Substitutions in a minibinder against a Fur family transcriptional regulator

The target is a bacterial Fur family transcriptional regulator.

Target sequence: MRSPDELTDLFRSRGLRVTPQRQCIFGVLHDSSVHPTAEAVHADVVAHMPTVSLRTVYQTLNDLADMGELVPLDLGTGSTRFDPTVAPHHHMVCDRCGRVHDLHADVGEVAVPEAERDGFTIFATEIVFRGLCEHCSSAPGDGPGDTRAPAAHIPAAPAHTPTTGDITHG

Starting binder sequence: GLRLKRTKENYVYFVDDDGRKYYKVKPPEEVINALMAIFSGGRPFNPFMFKLLSDEAWDEIDRIYNARLEIRRRLQ

Predicted structure:
Amino acid sequence: MRSPDELTDLFRSRGLRVTPQRQCIFGVLHDSSVHPTAEAVHADVVAHMPTVSLRTVYQTLNDLADMGELVPLDLGTGSTRFDPTVAPHHHMVCDRCGRVHDLHADVGEVAVPEAERDGFTIFATEIVFRGLCEHCSSAPGDGPGDTRAPAAHIPAAPAHTPTTGDITHG
Amino acid sequence: GLRLKRTKENYVYFVDDDGRKYYKVKPPEEVINALMAIFSGGRPFNPFMFKLLSDEAWDEIDRIYNARLEIRRRLQ
Repeated sequence: MRSPDELTDLFRSRGLRVTPQRQCIFGVLHDSSVHPTAEAVHADVVAHMPTVSLRTVYQTLNDLADMGELVPLDLGTGSTRFDPTVAPHHHMVCDRCGRVHDLHADVGEVAVPEAERDGFTIFATEIVFRGLCEHCSSAPGDGPGDTRAPAAHIPAAPAHTPTTGDITHG
Repeated sequence: GLRLKRTKENYVYFVDDDGRKYYKVKPPEEVINALMAIFSGGRPFNPFMFKLLSDEAWDEIDRIYNARLEIRRRLQ
């Protein structure tokens, strides 16, 4: 994805309006280190511009995708995610927390046997690796039994620290 | 969280983790399908669905989405 200033020029060259709301969306996407959902983008933009609509967010995301500046992803983690990295790459998904990681390495070619092609014309291949991220695989070994997204909602609580000013033996 | 649910009569509502229900409406089917793609996941993203939505459909989507945000804010 181009910079927010370059995107502003690109939109204007295509005859599209660039409102302050759209410029804020460009900034949120440019600063993102993750593959946000439209709801996540909307929440971040609302922090700066409380009156922004979900429609504005979705229409801007769709316009960016149409220009090849953004890739919509369906990784099976819930809501659609949007990837500002448009260069060909693959993804790794944590099945516990839904964390998505970009994989730029060459993972080889995958071809559909002619007998199984069923008359399809193929012009893209997307590979998704599924597993556990380092954080989730480091968790105590009871994870597989609890399939409800232990999920990105619960930060690790700090260890309970006793408030002890005067005790020399802990 | 607030999960979006659909009845067989095409009513939609939000339900919290305790099973409490909020905001029951019966929008047009195209609005329901868009909301399910936004909130529920589990279906492939279809960018053409969002491009074909009328202004009236978007107004209804925005209204229902903002109702969810307000409910979430009050529950915090």

All structures and outcomes described here are computed predictions, not measurements.

1. F39Y adds a hydroxyl to Phe39, in the binder's first helix, which only grazes target Glu39 and Ser79. The predicted effect on binding is unfavorable. The mutant cannot be placed reliably on the target, so its contacts offer no explanation. The starting sequence remains the working design.

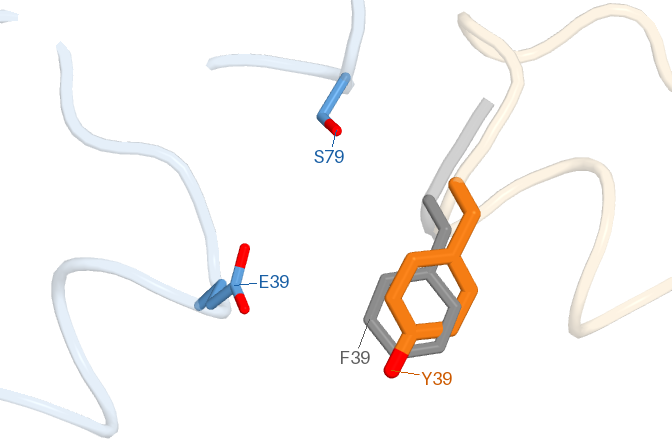
F39Y overlaid on the earlier pose near target Glu39 and Ser79, with the old side chain in gray, the new one in orange and target residues in blue. The close-ups each come from a single predicted structure, whose polar contacts are dashed; the discussion ignores those that don't recur across predictions.

2. P47L+F48K changes Pro47 and Phe48 in the binder's second helix, neither of which contacts the target consistently. The pair is predicted to make the binder more potent, and both substitutions enter the working design. In a shifted pose, Leu47 rests against target Asn62, Pro72 and Phe82, Lys48 brushes Asn62, and binder Phe45 leaves Phe82. Leucine plausibly covers a nonpolar patch that proline could not reach, although this mutant does not separate the two substitutions.

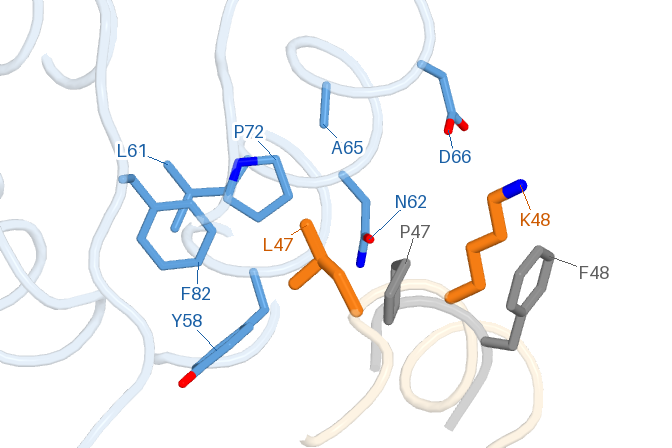
P47L+F48K, with the old binder overlaid on the new pose, among target Tyr58, Leu61, Asn62, Ala65, Asp66, Pro72 and Phe82.

3. A37L+D62T replaces first-helix Ala37, which lightly touches target Ser79, and third-helix Asp62, which skims target Ser53, Leu54 and Arg55. Binding is expected to be severely compromised. No reliable pose emerges. Crowding by the larger leucine, or loss of a negative charge near Arg55, could be responsible.

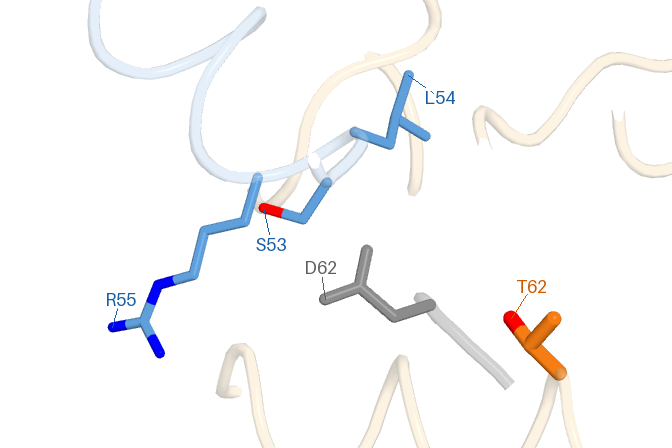
D62T overlaid on the earlier pose, beside target Ser53, Leu54 and Arg55.

4. K24E reverses the charge of Lys24, a binder loop residue with no stable partner on the target. The modelled interface binds about as well as before, and the substitution is not kept. The pose moves and Glu24 grazes target Thr161 and Ile167, contacts probably too slight to matter.

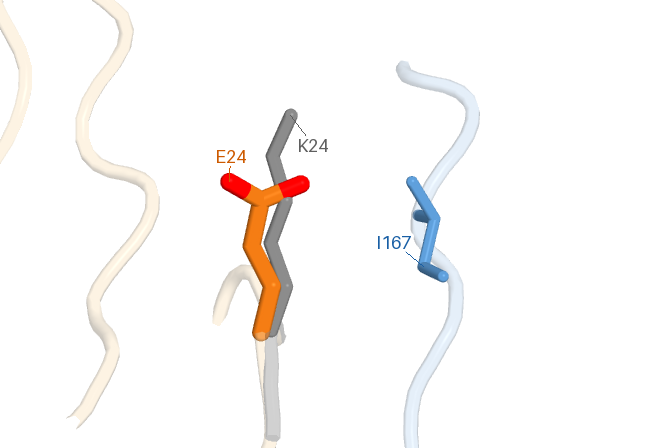
K24E near target Ile167, with the old binder overlaid on the new pose.

5. R3V replaces Arg3, in the binder's first strand, which makes no lasting contact with the target. The mutant is predicted to grip about as firmly as the working design, which stays unchanged. Val3 also lies outside the interface, which may explain the tolerance. The pose shifts and binder Phe45 regains target Phe82, without evident benefit.

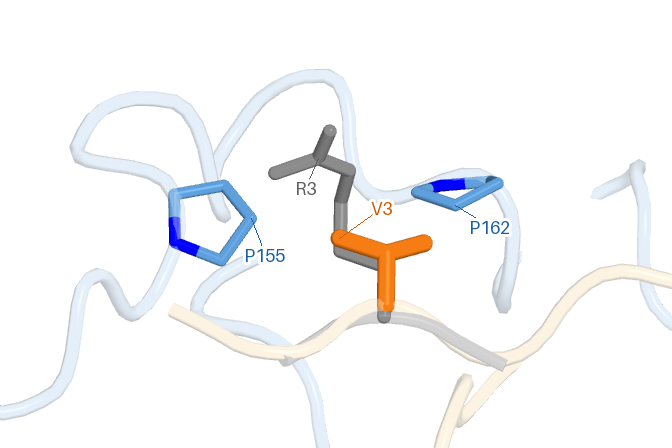
R3V with target Pro155 and Pro162, the old binder overlaid on the new pose.

6. P44D+D62N alters binder loop residue Pro44, in marginal contact with target Asp74, and binder Asp62, at the edge of target Ser53, Leu54 and Arg55. The computed effect on binding is strongly unfavorable, and the mutant has no dependable pose. Asp44 may repel Asp74. Alternatively, the lost charge at binder position 62, a feature shared with mutant 3, may matter.

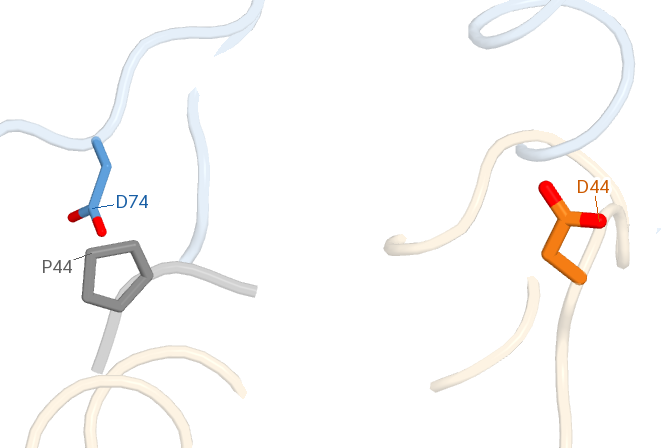
P44D overlaid on the earlier pose, next to target Asp74.

7. P44G removes the ring of binder Pro44, which just reaches target Asp74. The substitution is predicted to render the binder far more potent, and it joins the working design. Gly44 has no steady partner, but the pose shifts and binder Arg72 forms a salt bridge with target Glu39. Glycine permits backbone angles that proline forbids, so a freer loop may let the flanking helices settle better.

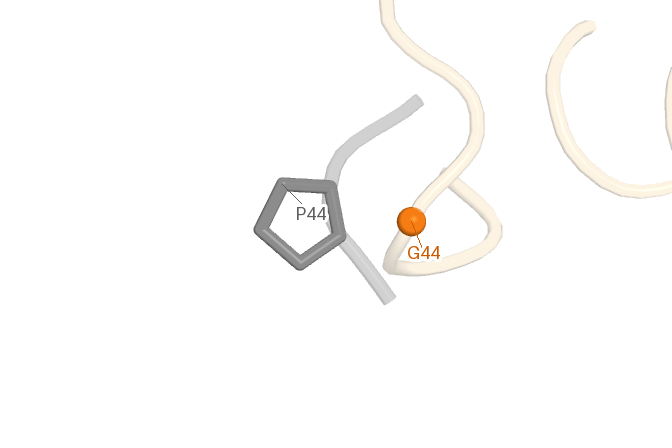
P44G, with the old binder overlaid on the new pose and no target residue close enough to draw.

8. K51R replaces second-helix Lys51, which lies against target Asn62 and forms a salt bridge with target Asp66. Binding is expected to improve, and the substitution is carried forward. In an adjusted pose, Arg51 keeps both interactions and adds a hydrogen bond to the Asn62 backbone. Its broad guanidinium group probably serves a carboxylate and a backbone carbonyl at once more easily than lysine's amine does.

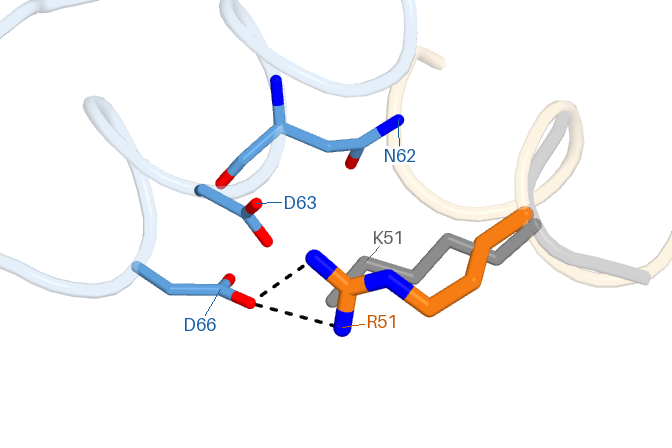
K51R beside target Asn62, Asp63 and Asp66.

9. D62E+Y65H changes the binder's third helix, where Asp62 skims target Ser53, Leu54 and Arg55, while Tyr65 sits against target Glu39, His42 and Leu54 and hydrogen-bonds to His42. The modelled interface binds much worse. Glu62 presses on Ser53 and Leu54 and hydrogen-bonds to the backbone of Leu54 and Arg55. His65 keeps the His42 and Leu54 interactions but loses Glu39, and binder Leu47 loses a contact with target Leu61 as the pose moves. The added hydrogen bonds apparently fail to offset the lost packing.

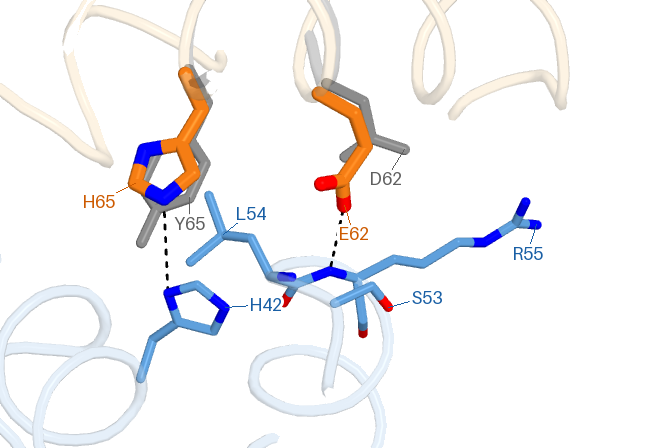
D62E+Y65H among target His42, Ser53, Leu54 and Arg55, with the old binder overlaid on the new pose.

10. F39W enlarges binder Phe39, which in the working design now leans on target Glu39. The resulting binder is predicted to grip the target far less firmly. Trp39 hydrogen-bonds to Glu39 instead of packing against it, suggesting that the bulkier, more polar indole fits less well than a phenyl ring.

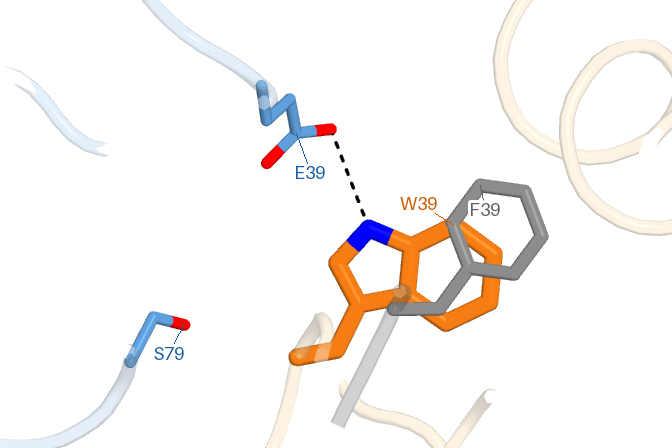
F39W beside target Glu39 and Ser79.

11. K48S shortens second-helix Lys48, which has only glancing contact with target Asn62 and Asp66. The predicted effect on binding is highly unfavorable. Ser48 still brushes Asn62 but no longer reaches Asp66. So small a change in contacts hardly explains the result, although lysine may attract Asp66 from a distance and supports a helix better than serine.

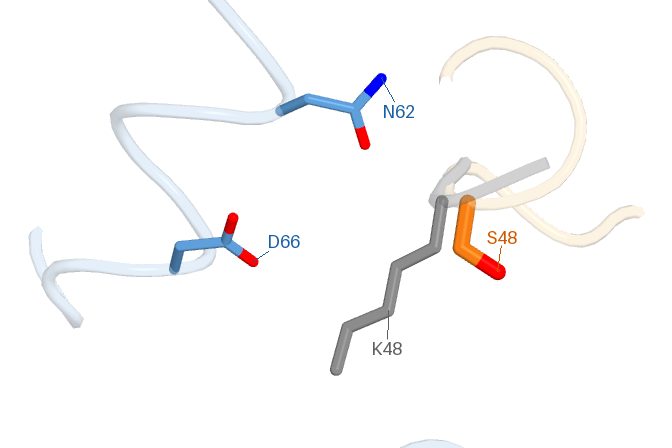
K48S near target Asn62 and Asp66.

12. Y65H alone replaces the binder tyrosine that spans target Glu39, His42 and Leu54. It is predicted to leave the binder much less potent. His65 keeps the hydrogen bond to His42 and the packing with His42 and Leu54, but loses Glu39. In the shifted pose, binder Leu47 leaves target Leu61, while binder Asp62 gains hydrogen bonds to the backbone of target Leu54 and Arg55. Y65H thus suffices for a large loss like that of mutant 9, probably because the smaller ring covers less of the site.

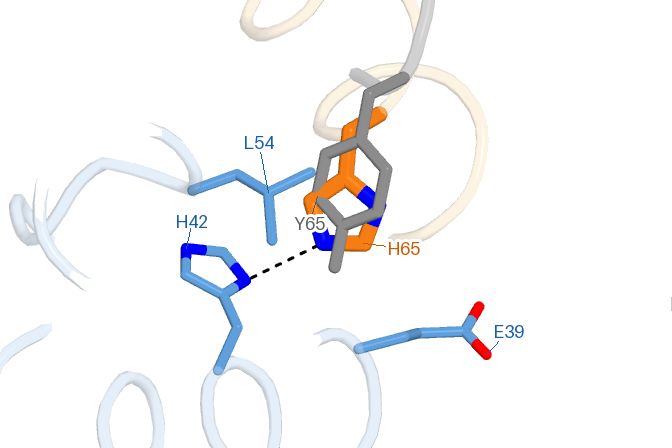
Y65H with target Glu39, His42 and Leu54.

13. F39Y is now made in the current working design, where binder Phe39 rests on target Glu39. Binding is expected to be greatly weakened. Tyr39 merely grazes target Glu39 and Ser79, and the altered pose separates binder Ile38 from target Leu54 and binder Leu47 from target Leu61. Together with mutants 1 and 10, this suggests that the position tolerates added bulk or polarity poorly.

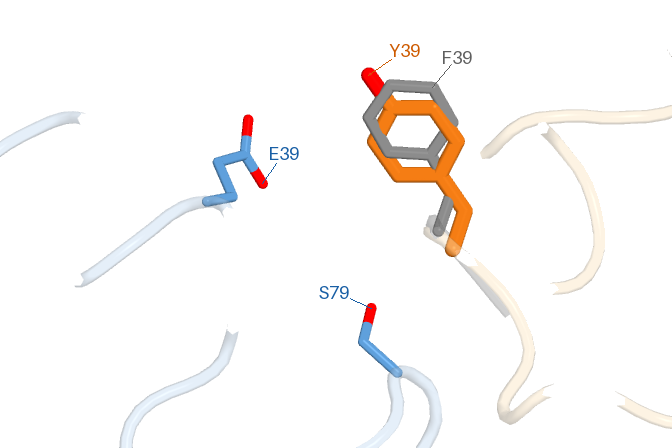
F39Y near target Glu39 and Ser79, with the old binder overlaid on the new pose.

14. F45Y adds a hydroxyl to binder loop residue Phe45, which has no persistent target contact in the working design. The computed interface binds far worse. Tyr45 settles against target Tyr58, Thr80 and Phe82, but the pose shifts, and binder Leu47 loses its packing with target Tyr58 and Leu61 and its backbone hydrogen bond to target Asn62. Tyr45 appears to compete with Leu47 for the same surface.

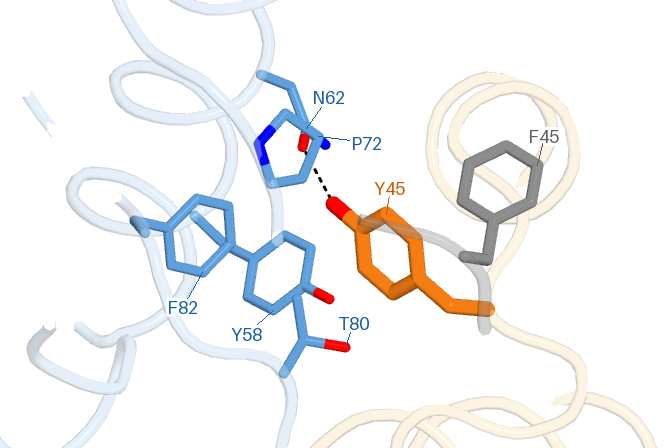
F45Y among target Tyr58, Asn62, Pro72, Thr80 and Phe82.

15. R63E reverses the charge of Arg63, a residue of the binder's third helix that does not steadily engage the target. The mutant is predicted to hold the target much less firmly. Glu63 has no steady partner either, yet the pose changes and binder Arg51 loses its packing and hydrogen bond with target Asn62. Direct contacts do not explain this, and the effect may arise from altered charge interactions within the binder.

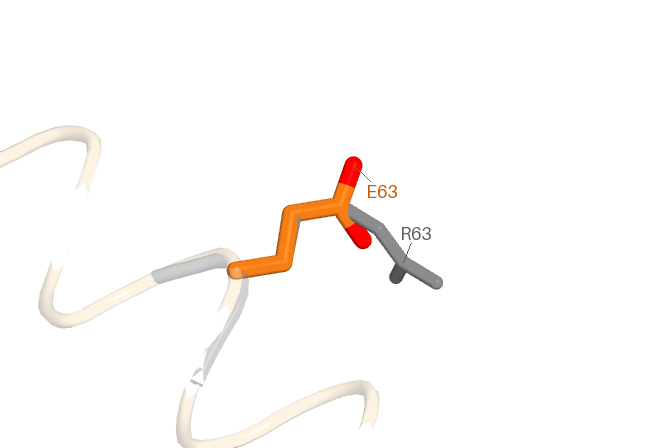
R63E, with the old binder overlaid on the new pose and no target residue near enough to draw.

The best design is mutant 8, which carries P44G+P47L+F48K+K51R. It has a confidently modelled interface and is predicted to bind far better than the starting design.

Final binder sequence: GLRLKRTKENYVYFVDDDGRKYYKVKPPEEVINALMAIFSGGRGFNLKMFRLLSDEAWDEIDRIYNARLEIRRRLQ

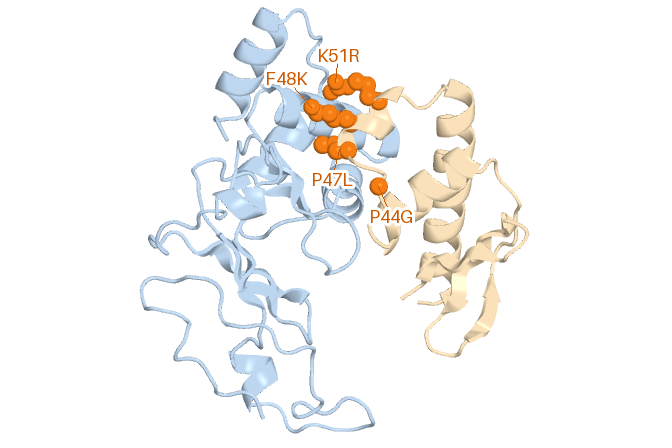
The final complex, with the target in pale blue, the binder in pale orange and the side chains that differ from the start as orange spheres.

Against this target, the predictions favor nonpolar side chains around target Tyr58, supplied by binder Ile38, Leu47, Phe50 and Trp58, with Leu47 also reaching target Leu61, Pro72 and Phe82. Complementary charges surround this core: binder Arg51 pairs with target Asp66, binder Asp55 with target Arg55, and binder Arg68 with target Glu39. Among the binder residues tried, the predictions prefer phenylalanine at 39, flexible glycine at 44, lysine at 48, arginine at 51, and tyrosine at 65, where it both packs and hydrogen-bonds to target His42.

The predictions disfavor larger or more polar rings at binder position 39, tyrosine at 45, serine at 48, glutamate at 63 and histidine at 65. Replacing binder Asp62 calls for caution, although it is only ever changed alongside another residue. Above all, they favor new contacts that preserve the existing packing over those gained at its expense.